Shaping a nanobody against a PqqD family protein

The target is a PqqD family protein from unclassified Candidatus Omnitrophota: MDNLSKVYKKSESIIEREIEGEMILIPMLSDTVDLEKGLFLTLNETAKEIWRRIDGKRKVLDIVEDLESIYEADKDDLMLDVVGLFEELIEREMVLEVGIERIETIYDGK

The starting nanobody, numbered sequentially along its chain, is: QVQLVETGGGLVQPGGSLRLSCTASGFTFGSYDMTWYRQAPGKQRELVAVISPYGFMENYTDSVRGRFTISRDNTKNMVYLQMNSLKPEDTAVYYCNVKGSDSWGQGTQVTVSS

Computed backbone of the complex, before any changes:
């Protein structure tokens, strides 16, 4: 991820649920649940805190800095975690970059 | 070229625990989902658990949810399966894989028997 200055928003096709302390992301448009594709994924604690801060307004770097103000972790370690999660979310199309009109439209063929 | 070596299986009583390990090579380990599968005698191989490349997201088949935990260490090219509260129906050969690959290791036998 080379775009710490980019802003992302949560995809409207994702339903989030918190059940017994676990955050679960569910693709709303999927016709079937497919365990091999990981269609409903449980976020670990770090990922949950990052996900909660994706608001379509702040840059990825701003999320890193907000987490740094709350956790005792090193900023570089937090940056790696945040960037890593965004790479996973982008690959699964769970977030969209704000301000890009070339949307690689999700034709996911469902 | 993809090589997968599973270890850690054994014989255990119901309610016991085991930790499986998988060493992977021949691909860019940190770029892919990793999975555990199992195959019981006379049954087809089935998915057990999946973990995302950085370990932030995971999923489990319903029969193991809450009892098994998948994890990975990208610095060692390893994926793990912690199995707690084992039941006789967990008896199987367990395999790790890179999602979608046709390359398989030998697997590791887990036997849960009283």
């Amino acid at each position: 991820m080379d775009n710490l200055s980019k802003v992302y928003k949560k995809s409207e096709s994702i339903i989030e649920r918190e059940i017994e302390g676990e955050m679960i992301l569910i693709p709303m448009l999927s016709d079937t649940v497919d365990l091999e594709k990981g269609l409903f994924l449980t976020l670990n604690e770090t990922a949950k805190e990052i996900w909660r801060r994706i608001d379509g307004k702040r840059k990825v770097l701003d999320i890193v800095e907000d987490l740094e103000s709350i956790y005792e972790a090193d900023k570089d370690d937090l940056m790696l975690d945040v960037v890593g999660l965004f790479e996973e979310l982008i690959e699964r199309e769970m977030v969209l970059e704000v301000g890009i009109e070339r949307i690689e439209t999700i034709y996911d063929g469902k | 070229q993809v090589q997968l070596v599973e270890t850690g299986g054994g014989l255990v009583q119901p309610g016991g625990s085991l930790r499986l390990s998988c060493t992977a090579s021949g691909f860019t380990f940190g770029s892919y989902d990793m999975t555990w599968y199992r195959q019981a005698p006379g049954k087809q191989r089935e998915l057990v658990a999946v973990i995302s490349p950085y370990g932030f997201m995971e999923n489990y088949t319903d029969s193991v949810r809450g009892r098994f935990t998948i994890s990975r260490d990208n610095t060692k090219n390893m994926v793990y399966l912690q199995m707690n509260s084992l039941k006789p129906e967990d008896t199987a050969v367990y395999y790790c894989n890179v999602k979608g690959s046709d390359s398989w290791g030998q697997g590791t036998q887990v036997t849960v028997s009283s």

All structures and outcomes described here are computed predictions, and none comes from an experiment.

Problem 1. The starting nanobody has no reliable placement on the target, so its M57, in the CDR2 loop, has no assignable contacts. What does the swap M57I do?

Solution. Predicted affinity holds about level. The placement remains uncertain, and the starting design stays as the parent sequence, the best so far, on which the next step builds.

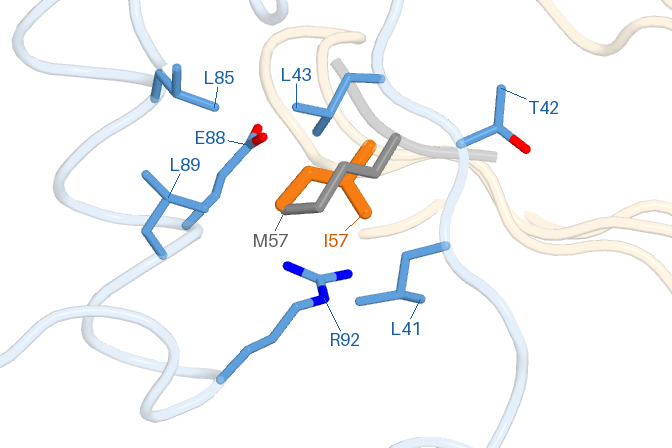
The binder's M57I swap, with the old side chain gray, the new one orange, and target L41, T42, L43, L85, E88, L89 and R92 blue. In every panel, a dashed line is a polar contact in that particular model; the discussion ignores those that don't recur across predictions.

Problem 2. Binder F56 and N59, also in CDR2, have no known partners either. How does F56I+N59H fare?

Solution. The pair is predicted to diminish binding and is dropped. Without a dependable complex, neither swap can be singled out.

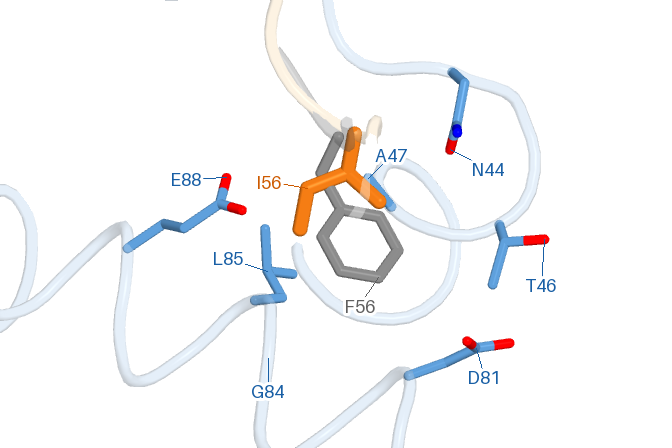
F56I near target N44, A47, D81, G84 and L85.

Problem 3. S52E puts a longer, acidic side chain on a CDR2 serine whose contacts are likewise undefined. What follows?

Solution. Predicted affinity falls, so serine stays. The binder still lacks a settled position, leaving the loss unexplained.

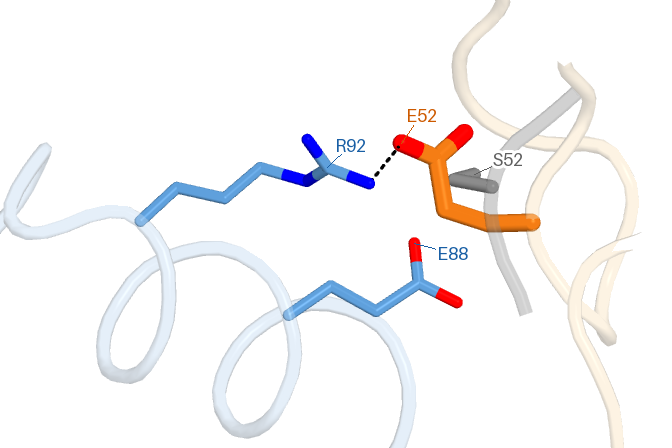
S52E beside target E88 and R92.

Problem 4. N59Y trades a small amide with no established partners for an aromatic ring bearing a hydroxyl. What is the effect?

Solution. Predicted affinity rises sharply, and this becomes the parent sequence. The complex is now well defined: binder Y59 lies against target E36, L39 and L41 and hydrogen-bonds to E36 and R92. Tyrosine probably suits this mixed patch because its ring covers the leucines while its hydroxyl reaches charged neighbors.

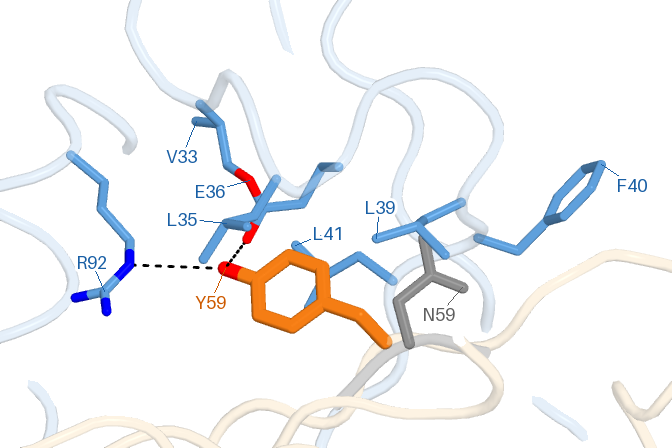
N59Y among target E36, L39, F40, L41 and R92.

Problem 5. In the new parent sequence, binder M57 rests against target L41, E88, L89, R92 and M94. What does M57I do in this setting?

Solution. It is predicted to diminish binding greatly and is discarded. The placement becomes unreliable, perhaps because isoleucine, branched next to the backbone, cannot follow methionine's path. A swap that looks neutral in a poorly placed binder can matter once an interface forms.

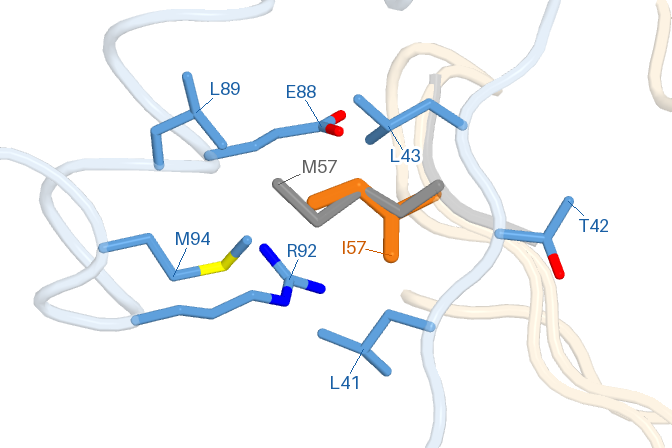
M57I facing target L41, E88, L89, R92 and M94.

Problem 6. Binder F56 pairs its backbone with target N44 and touches A47, D81, G84 and L85, while binder K99, in CDR3, has no consistent partner. What comes of F56P+K99R?

Solution. Predicted affinity falls steeply, and neither swap is kept. No trustworthy complex remains. Proline is the likelier cause, having neither an aromatic ring nor a backbone NH to donate, but the swaps are not tested apart.

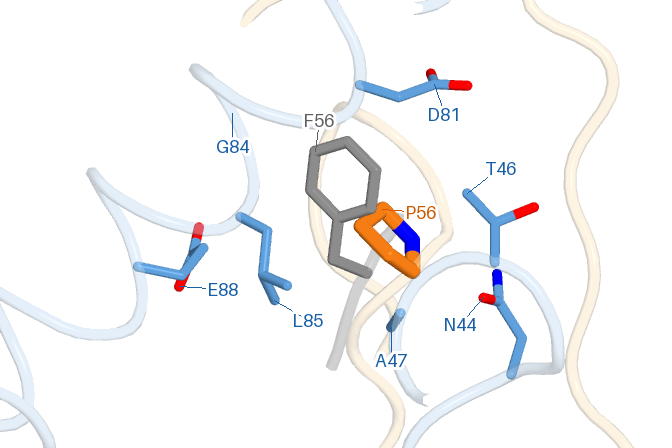
F56P with target N44, A47, D81, G84 and L85.

Problem 7. M57Y+Y59D changes both the methionine near target L89 and M94 and the tyrosine on target E36, L39, L41 and R92. How does the binder respond?

Solution. The pair is set aside after a large fall in predicted affinity, and its contacts cannot be assigned. A ring may crowd position 57, and aspartate would bring charge to the target's leucines and acidic E36. Either could be responsible.

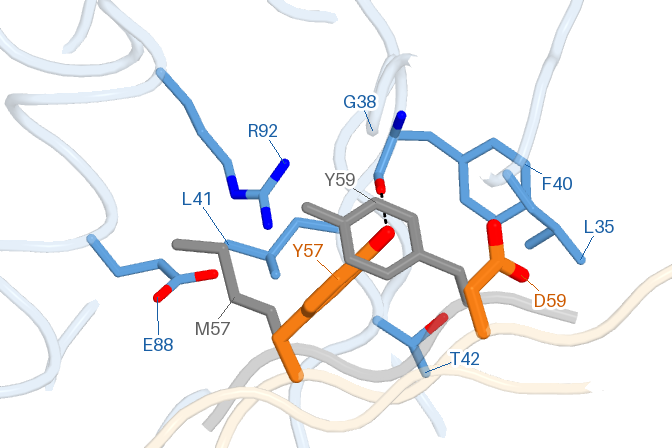
M57Y+Y59D near target L35, F40, L41, E88 and R92.

Problem 8. Binder E58 shares a backbone hydrogen bond with target T42 and touches N44. What happens with E58L?

Solution. The swap is predicted to boost binding and joins N59Y in the parent sequence. L58 keeps the backbone bond and lies against both target T42 and N44, while binder Y60 gains contact with T42. Leucine plausibly covers the face of this target strand better than charged glutamate does.

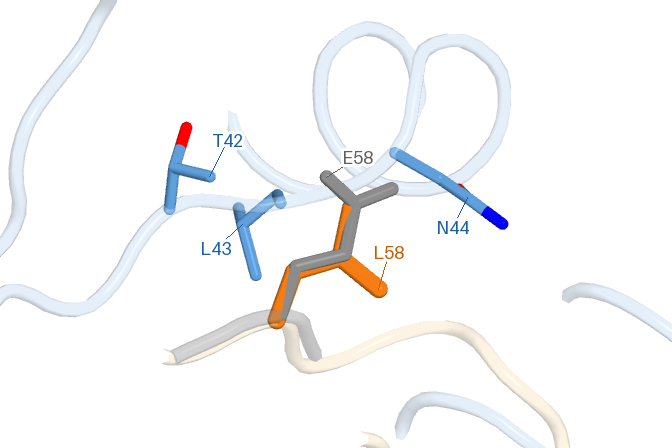
E58L alongside target T42, L43 and N44.

Problem 9. Binder M57 now touches target L41, L43, E88, L89, R92 and M94. What does M57K, similar in length but positively charged, bring?

Solution. Predicted affinity falls heavily, so the parent sequence stands. The binder loses its defined position. Although target E88 is nearby, a charge among leucines and beside target R92 is probably costly.

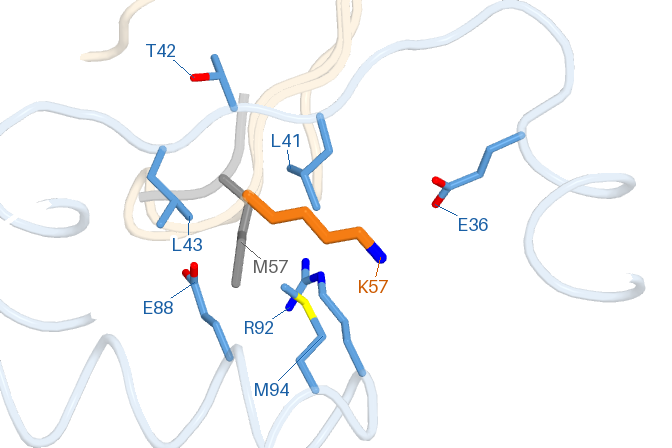
M57K, laid onto the earlier design's pose, with target L41, L43, E88, R92 and M94.

Problem 10. Binder L58 covers target T42 and N44 and bonds to the T42 backbone. Where does L58P lead?

Solution. It leads to a large fall in predicted affinity and is dropped. The complex can no longer be modelled with confidence. Proline lacks an amide hydrogen and restricts the backbone, which likely disrupts pairing with the target strand.

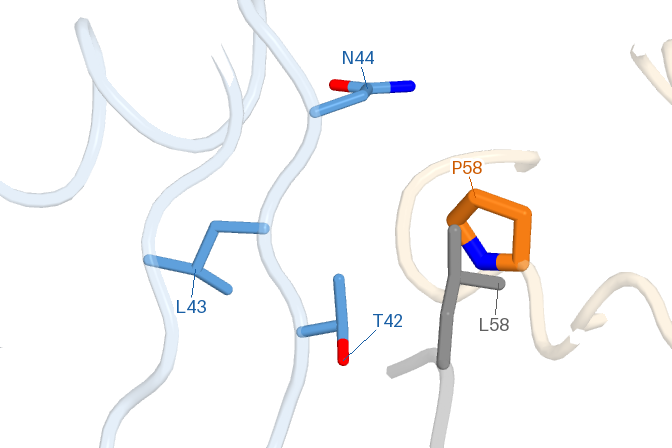
L58P next to target T42, L43 and N44.

Problem 11. Binder Y59 sits on target L39 and L41 and hydrogen-bonds to R92. With L58 in place, what does the reversion Y59N do?

Solution. Predicted affinity falls sharply, and tyrosine is retained. N59 touches target L39 and F40 and bonds to the F40 backbone, but misses L41 and R92. Binder L58 also loses its packing, and binder Y60 its backbone bond to target F40. The tyrosine thus seems to hold its neighbors in place as well.

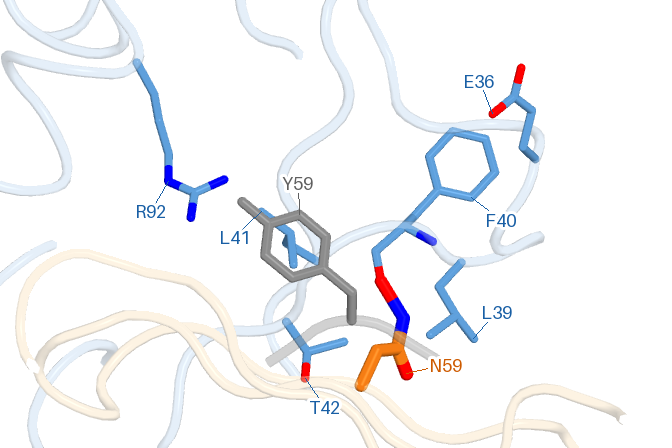
Y59N among target L39, F40, L41 and R92.

Problem 12. L58I replaces the leucine lying over target T42 and N44 with its isomer. What is the result?

Solution. The swap is predicted to diminish binding markedly and is not kept. I58 preserves the backbone bond but loses the packing. Binder Y59 lets go of target L41 and R92, and binder Y60 loses its bond to target F40. New contacts, from binder P53 to target E88 and binder F56 to target T46, evidently do not compensate. Branching beside the backbone may shift the whole segment.

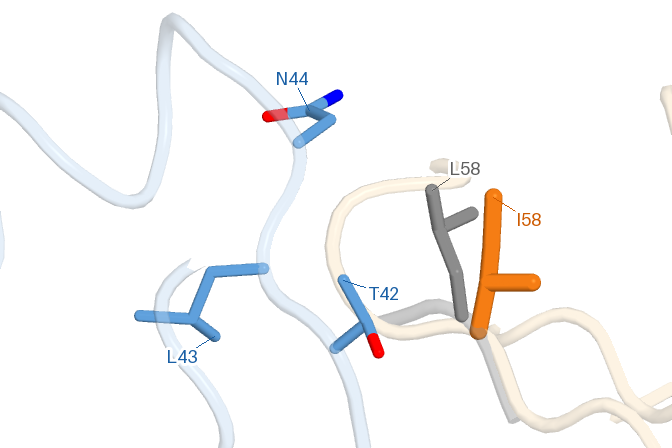
L58I against target T42, L43 and N44.

Problem 13. Binder Y54 touches target G84 and E88, hydrogen-bonds to E87, and bonds through its backbone to E88. Binder M57 occupies the patch around target L41, L89 and R92. How does Y54H+M57R turn out?

Solution. Predicted affinity falls far below that of the parent sequence, which is kept. No clear placement survives. Arginine may meet the same difficulty as lysine at 57, though shortening the side chain at 54 could contribute.

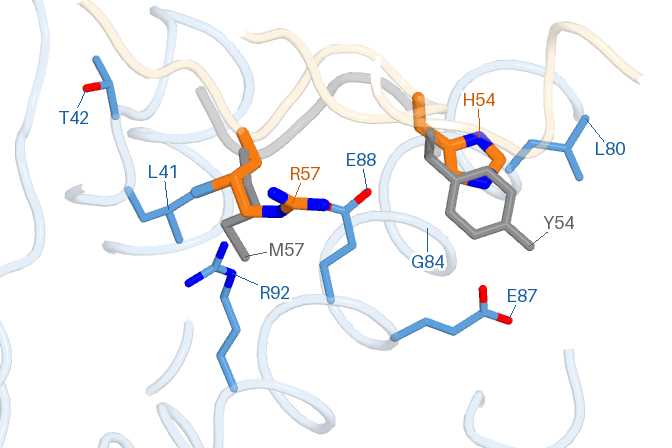
Y54H+M57R with target L41, G84, E87, E88 and R92.

Problem 14. Binder P53 only grazes target E88 and R92, whereas binder M57 contacts both, along with L41, L43, L89 and M94. What does P53A+M57L do?

Solution. Predicted affinity rises, and both swaps enter the parent sequence. A53 makes a backbone hydrogen bond to target E88, plausibly through the NH that proline lacks. L57 touches only target R92, and binder F56 loses contact with target E88. The new bond may outweigh the reduced packing, but this step cannot divide the credit.

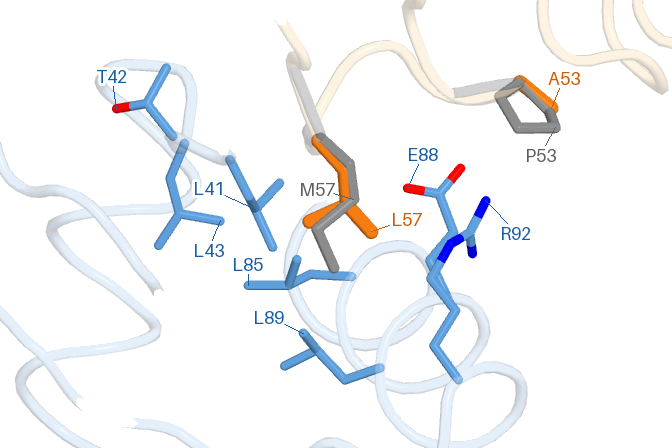
P53A+M57L near target L41, L43, E88, L89 and R92.

Problem 15. Binder L58 still rests on target T42 and N44. What happens when L58S makes it small and polar?

Solution. Serine is predicted to diminish binding, so leucine stays. The backbone bond to target T42 persists without the packing. Binder L57 gains contact with target L41, while binder Y54 stops leaning on target E87. Leaving the strand uncovered is the likely cost.

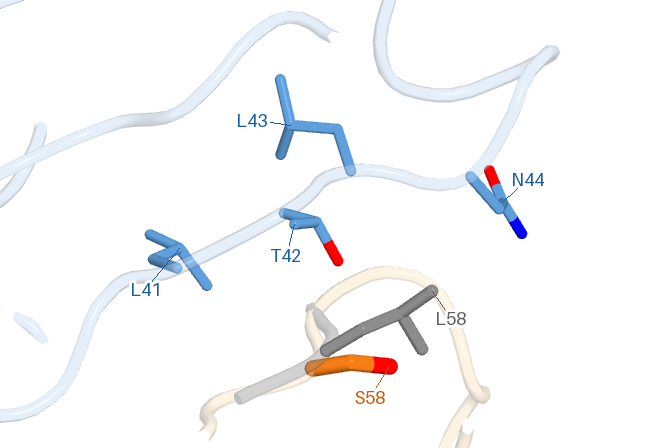
L58S beside target L41, T42, L43 and N44.

Problem 16. L58Y puts an aromatic ring in place of the same leucine over target T42 and N44. How does it compare?

Solution. Predicted affinity falls steeply, and the swap is discarded. Y58 keeps leucine's contacts and adds target L43, and binder F56 regains target E88. However, binder A53 loses its bond to E88, and binder Y59 parts from target L41 and R92. The bulky ring may gain local contact by displacing more valuable interactions.

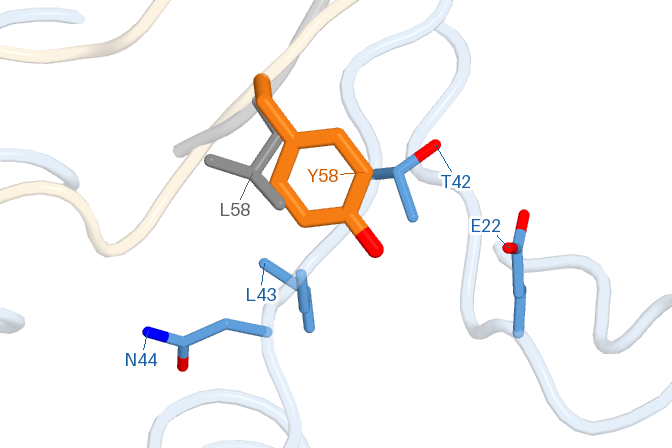
L58Y with target E22, T42, L43 and N44.

Problem 17. Binder L57 touches target R92, and binder Y59 bonds to that arginine while covering target L39 and L41. What follows from L57W+Y59F?

Solution. The pair is predicted to diminish binding greatly and is left behind. The binder docks differently. W57 bonds to the backbone of target D81 and lies on A47, D81, G84 and L85, the patch that binder F56 uses in the parent sequence. F59 meets target L41, L43 and E88. Added bulk at 57, the missing hydroxyl at 59, or both may drive the shift.

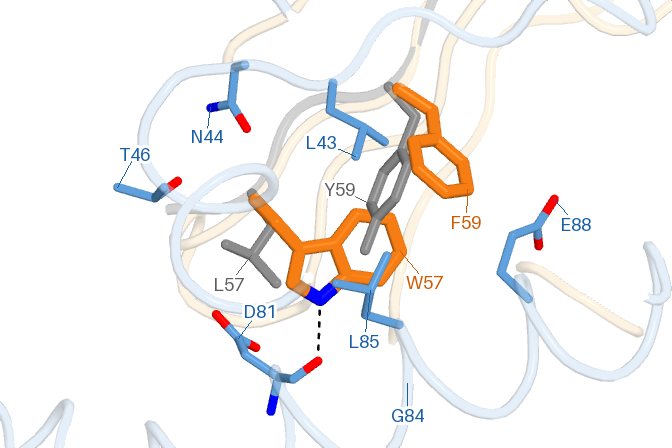
L57W+Y59F, with the old binder laid onto the new pose, near target L43, D81, G84, L85 and E88.

Problem 18. Binder D33, in CDR1, forms a salt bridge with target R92. What is the effect of D33W?

Solution. Predicted affinity falls a long way, and aspartate remains. The binder's position becomes uncertain. Tryptophan removes the arginine's charge partner and adds considerable bulk, and either change could unsettle the interface.

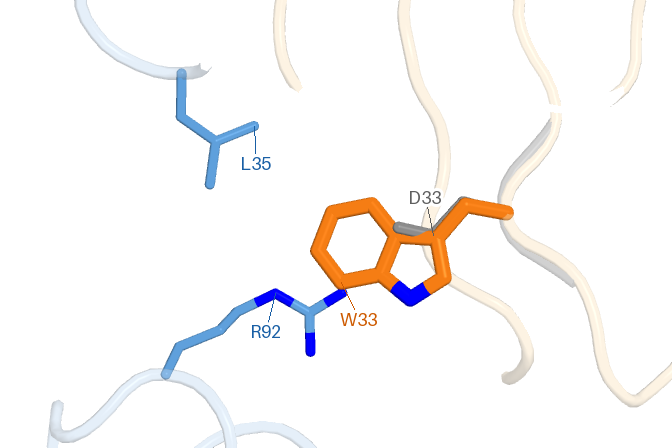
D33W, laid onto the earlier design's pose, beside target L35 and R92.

Problem 19. L57N+Y59R alters the leucine against target R92 and the tyrosine spanning target L39, L41 and R92. How does it fare?

Solution. A large fall in predicted affinity leaves the parent sequence unchanged. No dependable contacts can be read. Asparagine gives up nonpolar surface and arginine may repel target R92, but their effects are not separated.

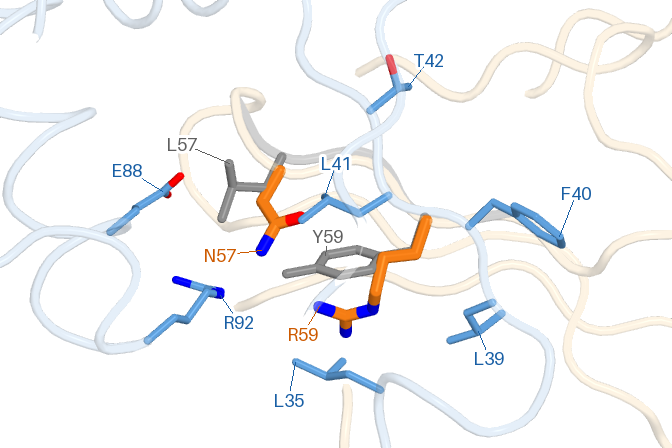
L57N+Y59R, laid onto the earlier design's pose, with target L39, L41, E88 and R92.

The best design overall carries P53A+M57L+E58L+N59Y, with a confidently modelled interface and predicted affinity far above the start: QVQLVETGGGLVQPGGSLRLSCTASGFTFGSYDMTWYRQAPGKQRELVAVISAYGFLLYYTDSVRGRFTISRDNTKNMVYLQMNSLKPEDTAVYYCNVKGSDSWGQGTQVTVSS

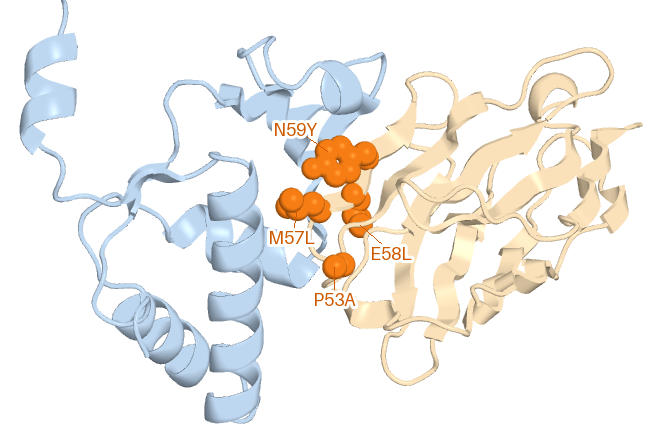
The whole final complex, with the target pale blue, the binder pale orange, and side chains that differ from the start as orange spheres.

For this target, the predictions favor a binder whose CDR2 and adjoining framework run along the target's strand, with the backbones of binder F56, L58 and Y60 bonded to target N44, T42 and F40. Tyrosine at 59 has the clearest support, covering target L39 and L41 while bonding to R92. At 58, leucine is preferred over glutamate, serine, isoleucine, tyrosine and proline, so shape appears to matter as well as hydrophobicity. Position 57 accepts methionine, or leucine alongside A53, and the binder's aromatic F56 covers target A47, D81, G84 and L85.

Around this core, the favored design meets the target's charges with polar partners: binder D33 pairs with target R92, binder S52 and the backbones of A53 and Y54 bond to target E88, and Y54 also bonds to target E87. In the framework, binder L47 touches target L39, and binder D62 and R65 touch target F40, though no step tests them.

The predictions argue against proline in the paired strand, isoleucine at 57 or 58, lysine at 57, and tryptophan in place of D33. Charged residues at 59 and large rings at 57 also look unfavorable, although that evidence comes only from paired swaps.